Designing a minibinder against ribosomal protein bS6

The target is bS6, a protein of the bacterial small ribosomal subunit.

Target sequence: MMRTYELTYITKPDLDDRTLLALTERVNGMVTADGGSVIKVDRWGLRPLSYPIRKYREGHYIFALLALPADAPARLEQRLRLTEDVIRYLLVRADEADQTSDSSSPSTEAIKQDIPPVPVEEAPSVIEEPPAVVEGPSAAPVDEPSEA

The starting binder has 75 residues in three helices: SDEAKEDFRAYYGIFVALLEYWKKEMGVKKARKRARRLFKRKMRKLLKKYGKEYEKEMKKFIKLFEKELKEAENQ

Backbone model:
């Protein structure tokens, strides 16, 4: 089943136009290789970073709206992680939870509260405890020792 | 580690840009609700990745982003 995703990625600032185009096409190719399609690509342009990333004080922001099959997002993220000219990326599902608010809690009177402060109950947040995951117990040692 | 702090700041910047995009796509109220939820989720994932010693850093960026969300409403 295809789902819509929003990909935002930031590239090194010193890519010339030809290299930036080639990078964008390479990312699009990753999407299609995983069975997806690119709905649109917006280049948001070279932007100052609010904090330097790998010594860069700016980067090219690229947004892409994607249609991806269910198993493609993890593979796309792995490919992006290995892409040197991409210094950061974020992939989020465009229609998750925002559009499927079927089971919204009963609205006590929440039609227009704008931004209620979190009314919260901090204690119940224990639900976010991850289940016992297998990768934690045996791979504790990082395989990247700090160099001396 | 500087790597952890770079991640917190980088994703803060990405979410600020996404907030502007989402405001145009779905209006201010929906954009703020979505951005708050997804930003907190990403910040908690970073805390899990880097360890509890970064809890203050996470809380700092959650506060900063709440300020951005408030500014978006007032515009």
């Amino acid at each position: 089943m295809m789902r819509t995703y929003e990909l935002t990625y930031i590239t090194k600032p010193d890519l010339d136009d030809r290299t930036l185009l080639a990078l964008t096409e390479r990312v699009n190719g990753m999407v299609t290789a995983d069975g997806g399609s690119v709905i649109k690509v917006d280049r948001w342009g070279l932007r100052p970073l609010s904090y330097p990333i790998r010594k860069y004080r700016e980067g090219h922001y690229i947004f892409a709206l994607l249609a991806l099959p269910a198993d493609a997002p993890a593979r796309l993220e792995q490919r992006l992680r290995l892409t040197e000219d991409v210094i950061r990326y974020l992939l989020v599902r465009a229609d998750e939870a925002d559009q499927t608010s079927d089971s919204s809690s009963p609205s006590t009177e929440a039609i227009k509260q704008d931004i209620p402060p979190v009314p919260v109950e901090e204690a119940p947040s224990v639900i976010e405890e991850p289940p016992a995951v297998v990768e934690g117990p045996s791979a504790a040692p990082v395989d990247e020792p700090s160099e001396a | 580690s500087d790597e952890a702090k770079e991640d917190f700041r980088a994703y803060y910047g990405i979410f600020v840009a996404l907030l502007e995009y989402w405001k145009k796509e779905m209006g201010v109220k929906k954009a703020r609700k979505r951005a708050r939820r997804l930003f907190k989720r990403k910040m908690r994932k970073l805390l899990k990745k880097y360890g509890k010693e970064y809890e203050k850093e996470m809380k700092k960026f959650i506060k900063l982003f709440e300020k951005e969300l408030k500014e978006a409403e007032n515009q």

The site is a sheet face bearing the target's I10, W44, F63, L90 and V92, along with charged E6, K40 and R88. A loop carrying Y51 and a helix around A97 flank it. All structures and outcomes here are computed, with nothing measured in a lab. Each round makes substitutions in the binder, starting from the running best and judged against it.

Problem 1. Are F15G and K40R bad news for binding?

Solution. Yes, predicted binding suffers badly. The binder's F15, on helix 1, rests against target L90; glycine loses that contact, and the pose changes. Glycine also favors helices poorly, which may add to the cost. Binder position 40 has no stable contact either way.

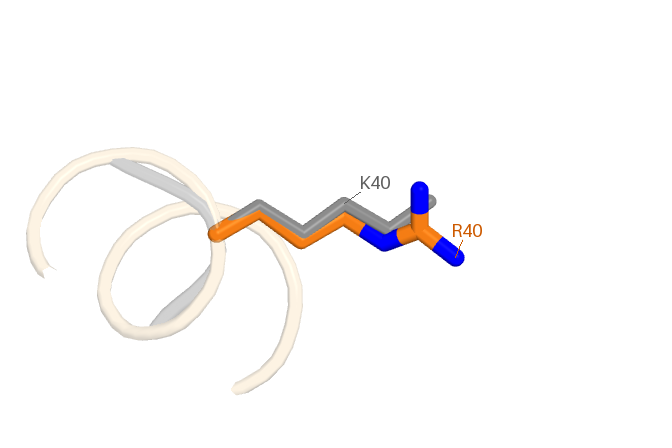
K40R, with the old binder overlaid on the new pose and no target residue near enough to draw (old side chains are gray, new ones orange, target residues blue). Dashes in these pictures mark polar contacts in a single prediction; the text follows the consensus of the predictions, so the two can differ.

Problem 2. Would you keep or drop Y21D with K48M?

Solution. Drop them; modelled binding falls sharply. The binder's Y21, on helix 1, lies against target W44 and F63. In a different pose, aspartate keeps W44 and pairs with target R47 but loses F63, suggesting that a salt bridge cannot replace the ring. The binder's M48 only grazes the target's tail.

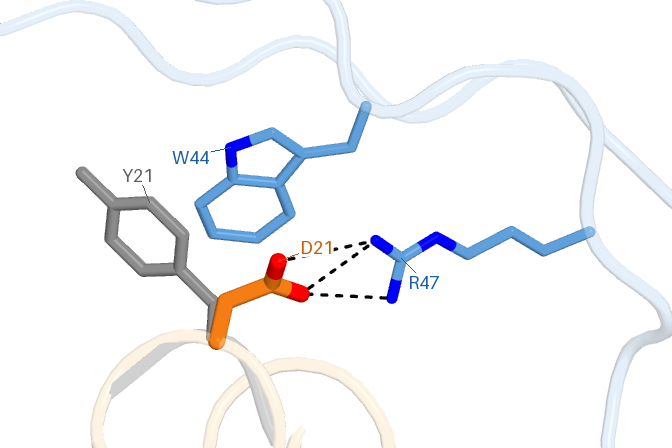
Y21D with target W44 and R47.

Problem 3. Do D7Q, R9K, G13S and F15Y make a weaker binder?

Solution. Yes, much weaker by prediction. These helix 1 substitutions keep their partners, but the salt bridge from binder D7 to target R88 becomes a hydrogen bond. As the pose shifts, binder Y11 loses target R88 and the Y89 backbone. Small changes may be adding up.

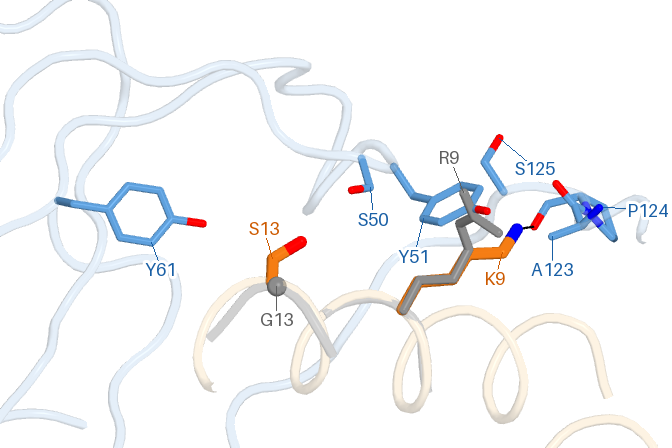
R9K and G13S near target S50, Y51 and Y61.

Problem 4. What do L18R and R32I do to affinity?

Solution. They lower predicted affinity. Like the leucine before it, binder R18 on helix 1 touches target F63, and it adds a salt bridge to target E6 and a hydrogen bond to T8. Yet binder Y11 loses target R88. Burying a charge may cost more than the new bonds repay. Binder position 32 stays off the interface.

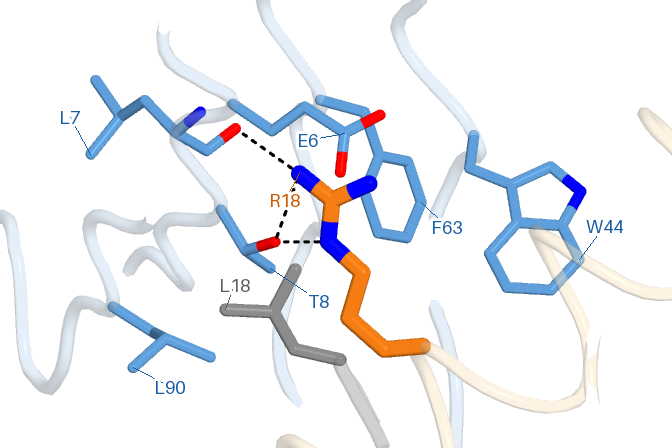
L18R among target E6, T8, W44 and F63.

Problem 5. Is the variant with W22Y, K30R, K59E and L64K a gain, a loss or neutral?

Solution. A predicted gain, and it becomes the running best. Binder Y22 preserves tryptophan's packing and hydrogen bond with target E6. The binder's R30 and K64 skim target D98 and Y51 respectively, while E59 makes no lasting contact. In the shifted pose, binder Y21 hydrogen-bonds to target K40 and binder E25 forms a salt bridge with it. These links may help, but no substitution can be credited alone.

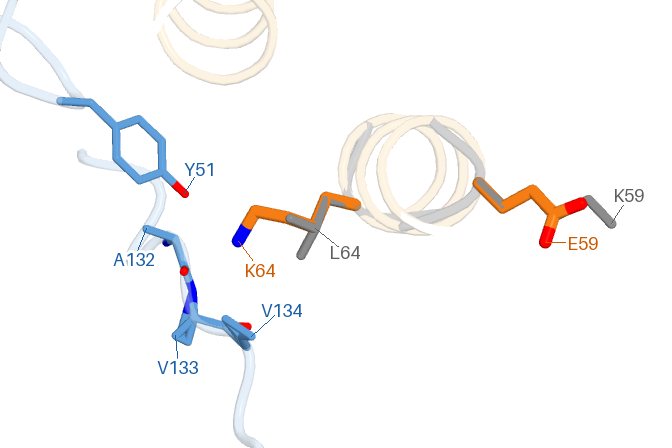
L64K and K59E, with target Y51 and A132 to V134.

Problem 6. Do R9L, L18F, Y21L and E68Y enhance binding?

Solution. No, they greatly reduce predicted binding, leaving no reliable pose. Binder L18 and Y21 share target W44 and F63, so reshaping both may spoil the fit. Leucine also cannot make Y21's hydrogen bonds to target K40 and D42.

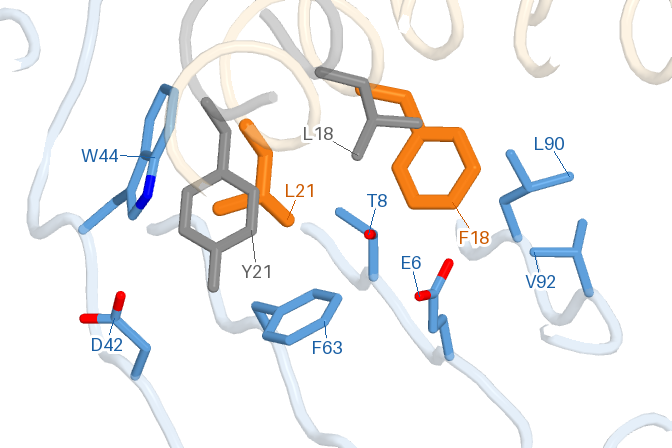
Y21L and L18F near target D42, W44 and F63.

Problem 7. Are E25Q and F61M bad news for binding?

Solution. No, good news: computed binding rises, and this is the new running best. Binder Q25, on helix 1, gives up the salt bridge and only brushes target K40. On helix 3, M61 touches target Y51 more lightly than phenylalanine does. These contacts do not explain the gain.

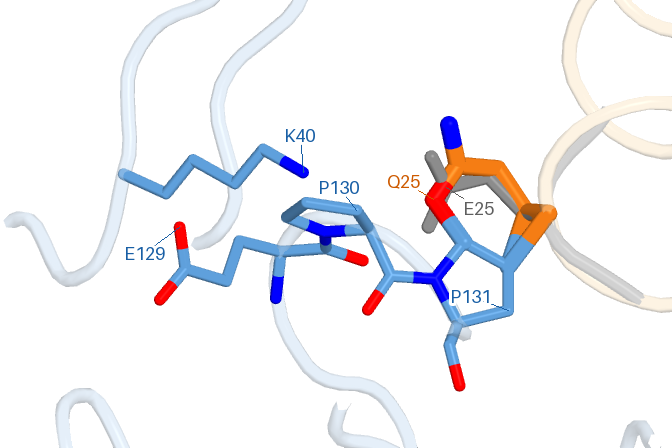
E25Q with target K40 and E129 to P131.

Problem 8. Would you keep or drop Y11K, L18I, Q25E and E73V?

Solution. Drop them; predicted binding suffers heavily, and no trustworthy pose emerges. Binder Y11 lies across target R88, Y89 and L90 and hydrogen-bonds to the Y89 backbone. Lysine removes the ring and brings positive charge near R88, a plausible cause, though the substitutions are not separated.

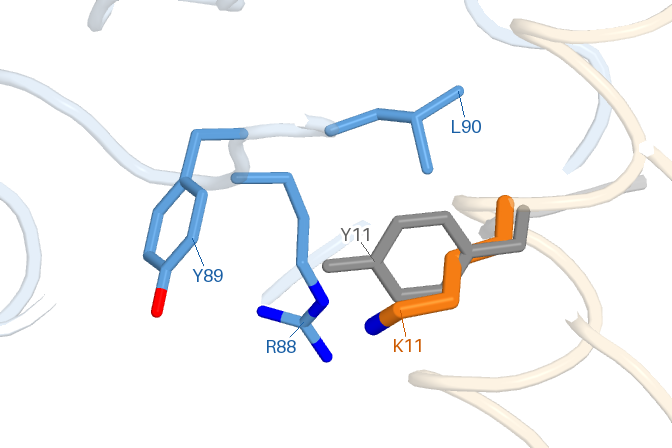
Y11K overlaid on the earlier pose, with target R88, Y89 and L90.

Problem 9. Do D7E, R9D, R34K and N74L make a weaker binder?

Solution. Yes, the prediction is far weaker. Binder E7 keeps its charge but loses the salt bridge to target R88, so length may matter. On helix 2, K34 still pairs with target E6 but lacks arginine's hydrogen bond to the A94 backbone. Binder D9 stays against target Y51.

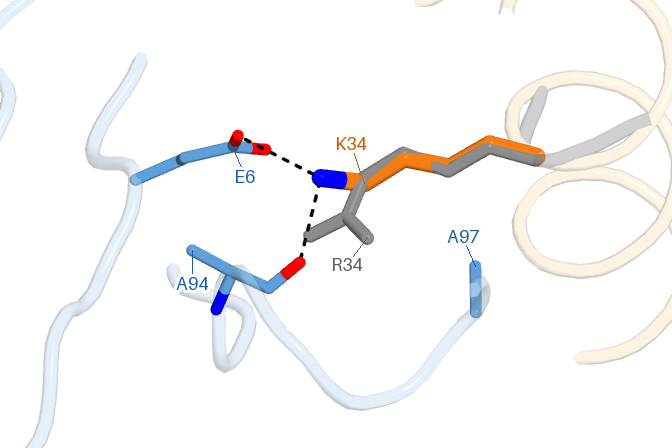
R34K with target E6, A94 and A97.

Problem 10. What do D7L, K24P, L38I and N74L do to affinity?

Solution. They lower expected affinity steeply, and the complex cannot be placed with confidence. Binder L7 cannot form a salt bridge with target R88, proline may disrupt helix 1, and isoleucine reshapes the side chain that helix 2 sets against target V92. Any of these could contribute.

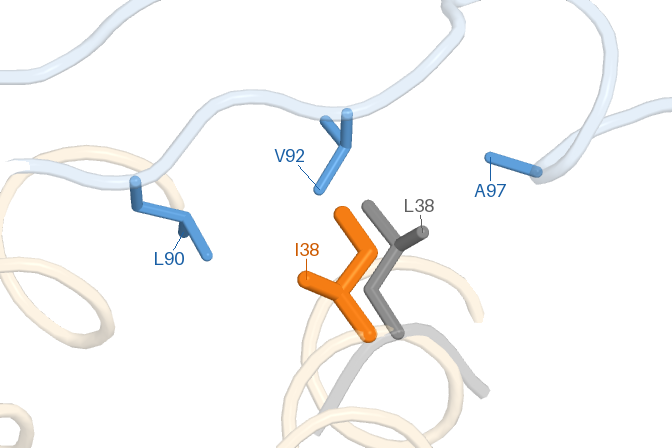
L38I overlaid on the earlier pose, with target L90, V92 and A97.

Problem 11. Is A17I with R37N a gain, a loss or neutral?

Solution. About neutral in the prediction, so the running best stands. Binder I17 meets target W44 and Y61 just as alanine does, suggesting room for a larger nonpolar group. Binder position 37 remains peripheral, near target A97. Binder Y21 loses its hydrogen bonds, while R34 gains one to the target's R93 backbone.

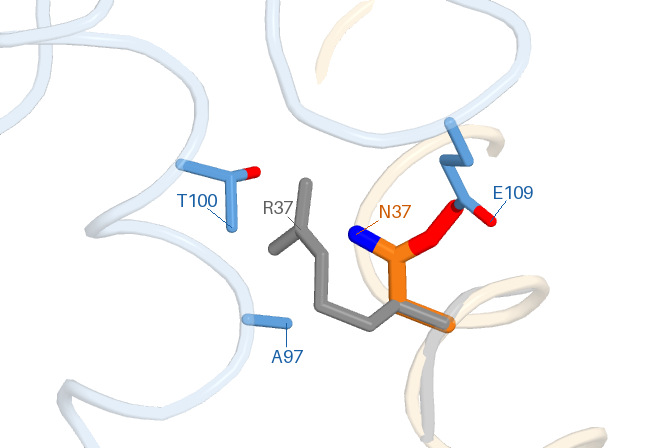
R37N near target A97, T100 and E109.

Problem 12. Do R9M, F15W, Q25V and M26I enhance binding?

Solution. No, modelled binding is greatly reduced. Binder W15 still reaches target L90 and M9 touches the Y51 loop, while positions 25 and 26 contribute little contact. However, binder Y11 loses target Y89, and Y12 loses S50 and Y51. The larger ring may displace helix 1.

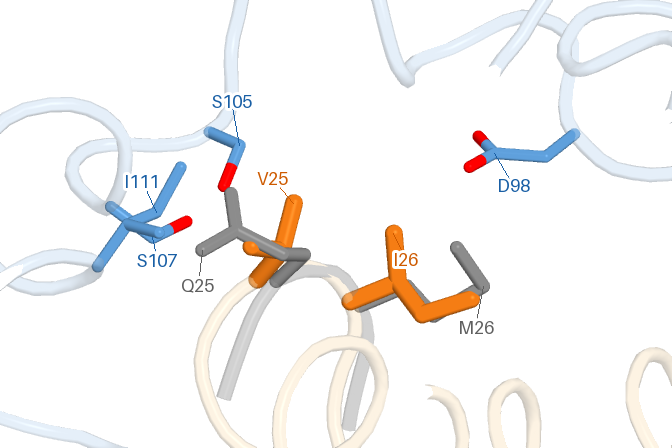
Q25V and M26I near target D98, S105, S107 and I111.

Problem 13. Are R9M, A10W, R30Y and N74A bad news for binding?

Solution. Yes, predicted binding suffers severely. Binder A10 nestles against target I53 and R88, and tryptophan reaches further, to I10 and Y89. But the binder's E6 loses target I53 and R54, and its Y11 loses R88. The extra bulk probably crowds out neighboring contacts.

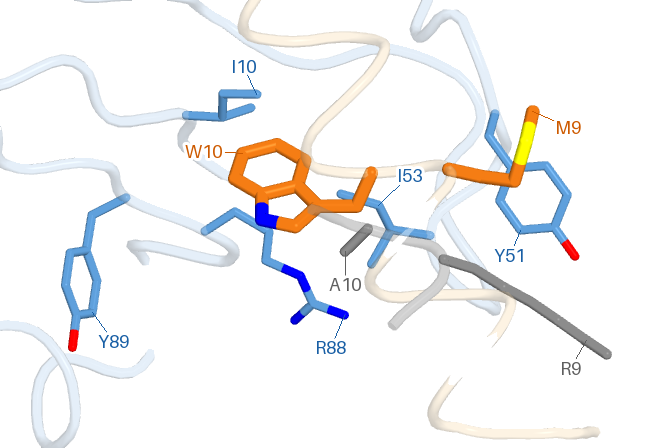
A10W and R9M with target I10, Y51, I53, R88 and Y89.

Problem 14. Would you keep or drop D7K, E20W, E73Q and N74Q?

Solution. Drop them; computed binding falls a long way. Binder K7 puts a positive charge beside target R88, likely turning attraction into repulsion, and the binder's E6 loses its R88 salt bridge too. Binder W20 merely grazes the target's tail, and positions 73 and 74 hold no contact.

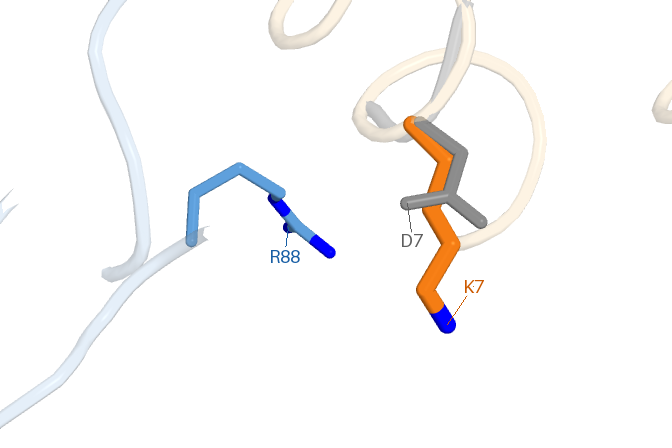
D7K beside target R88.

Problem 15. Do L18Q, Y21W, L38F and N74D make a weaker binder?

Solution. Yes, it is predicted to be much weaker. Binder Q18 trades target F63 for a hydrogen bond to T8. The larger W21 and F38 touch more of the target, but W21 lacks the bond to target K40, and the binder's E6 loses I53, R54 and R88. Added bulk here may unseat the other end of helix 1.

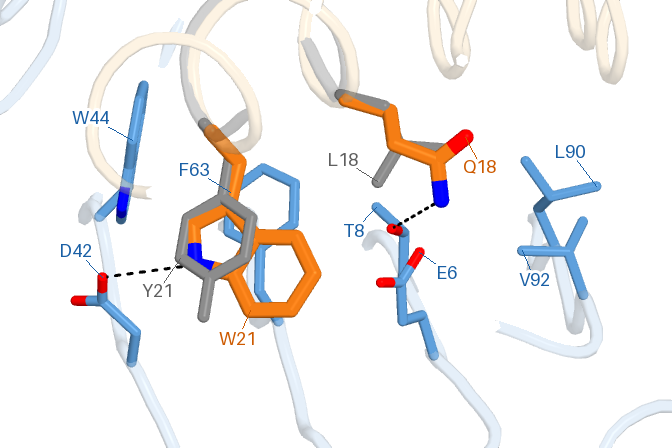
Y21W and L18Q among target E6, T8, D42, W44 and F63.

Problem 16. What do F15T, Y22G, R34T and R41K do to affinity?

Solution. They lower predicted affinity drastically, with no dependable pose. Binder Y22 and R34 both hold target E6, and their short replacements probably cannot reach it. Threonine offers target L90 less surface than F15 does, while K41 alters the binder's partner for target E96.

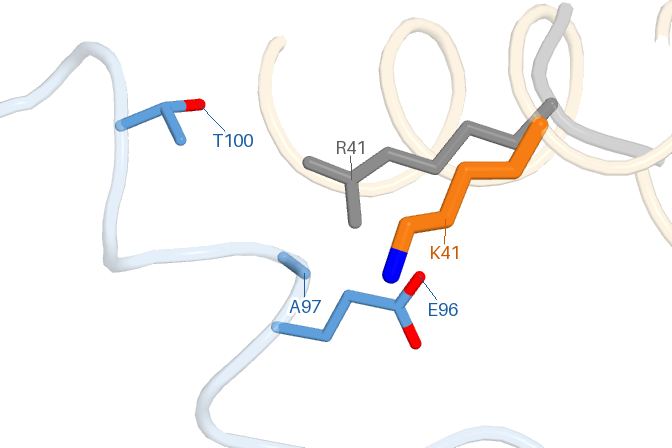
R41K overlaid on the earlier pose, with target E96, A97 and T100.

The overall best comes from round 7 and carries W22Y, E25Q, K30R, K59E, F61M and L64K. It is predicted to bind far better than the start, with a confidently modelled interface.

Final sequence: SDEAKEDFRAYYGIFVALLEYYKKQMGVKRARKRARRLFKRKMRKLLKKYGKEYEKEMEKMIKKFEKELKEAENQ

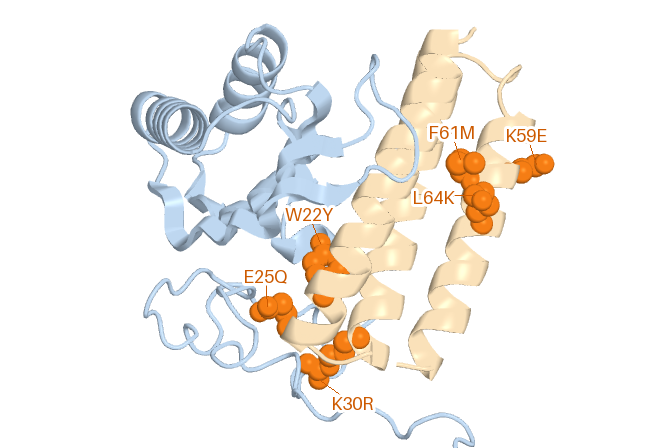
The whole final complex, target pale blue and binder pale orange, with side chains that differ from the start as orange spheres.

What does this target want? Since substitutions come in groups, each preference is an inference. The predictions favor a snug nonpolar stripe along binder helix 1: a small A10, Y11 against target R88 to L90, I14 against I10 and L90, F15 on L90, L18 on F63, and Y21 across W44 and F63. Binder position 17 appears to accept alanine or isoleucine. From helix 2, L38 covers target V92.

Around that stripe, the predictions favor matched polar partners. The binder's acidic E6 and D7 meet target R88, its Y22 and R34 hold target E6, and its R41 pairs with E96. The binder's R9, Y12 and K64 line target Y51. They disfavor positive charge near target R88, polar residues at binder position 18, and either shrinking or enlarging the rings at 15 and 21. Extra contacts that displace existing ones tend to accompany weaker predicted binding.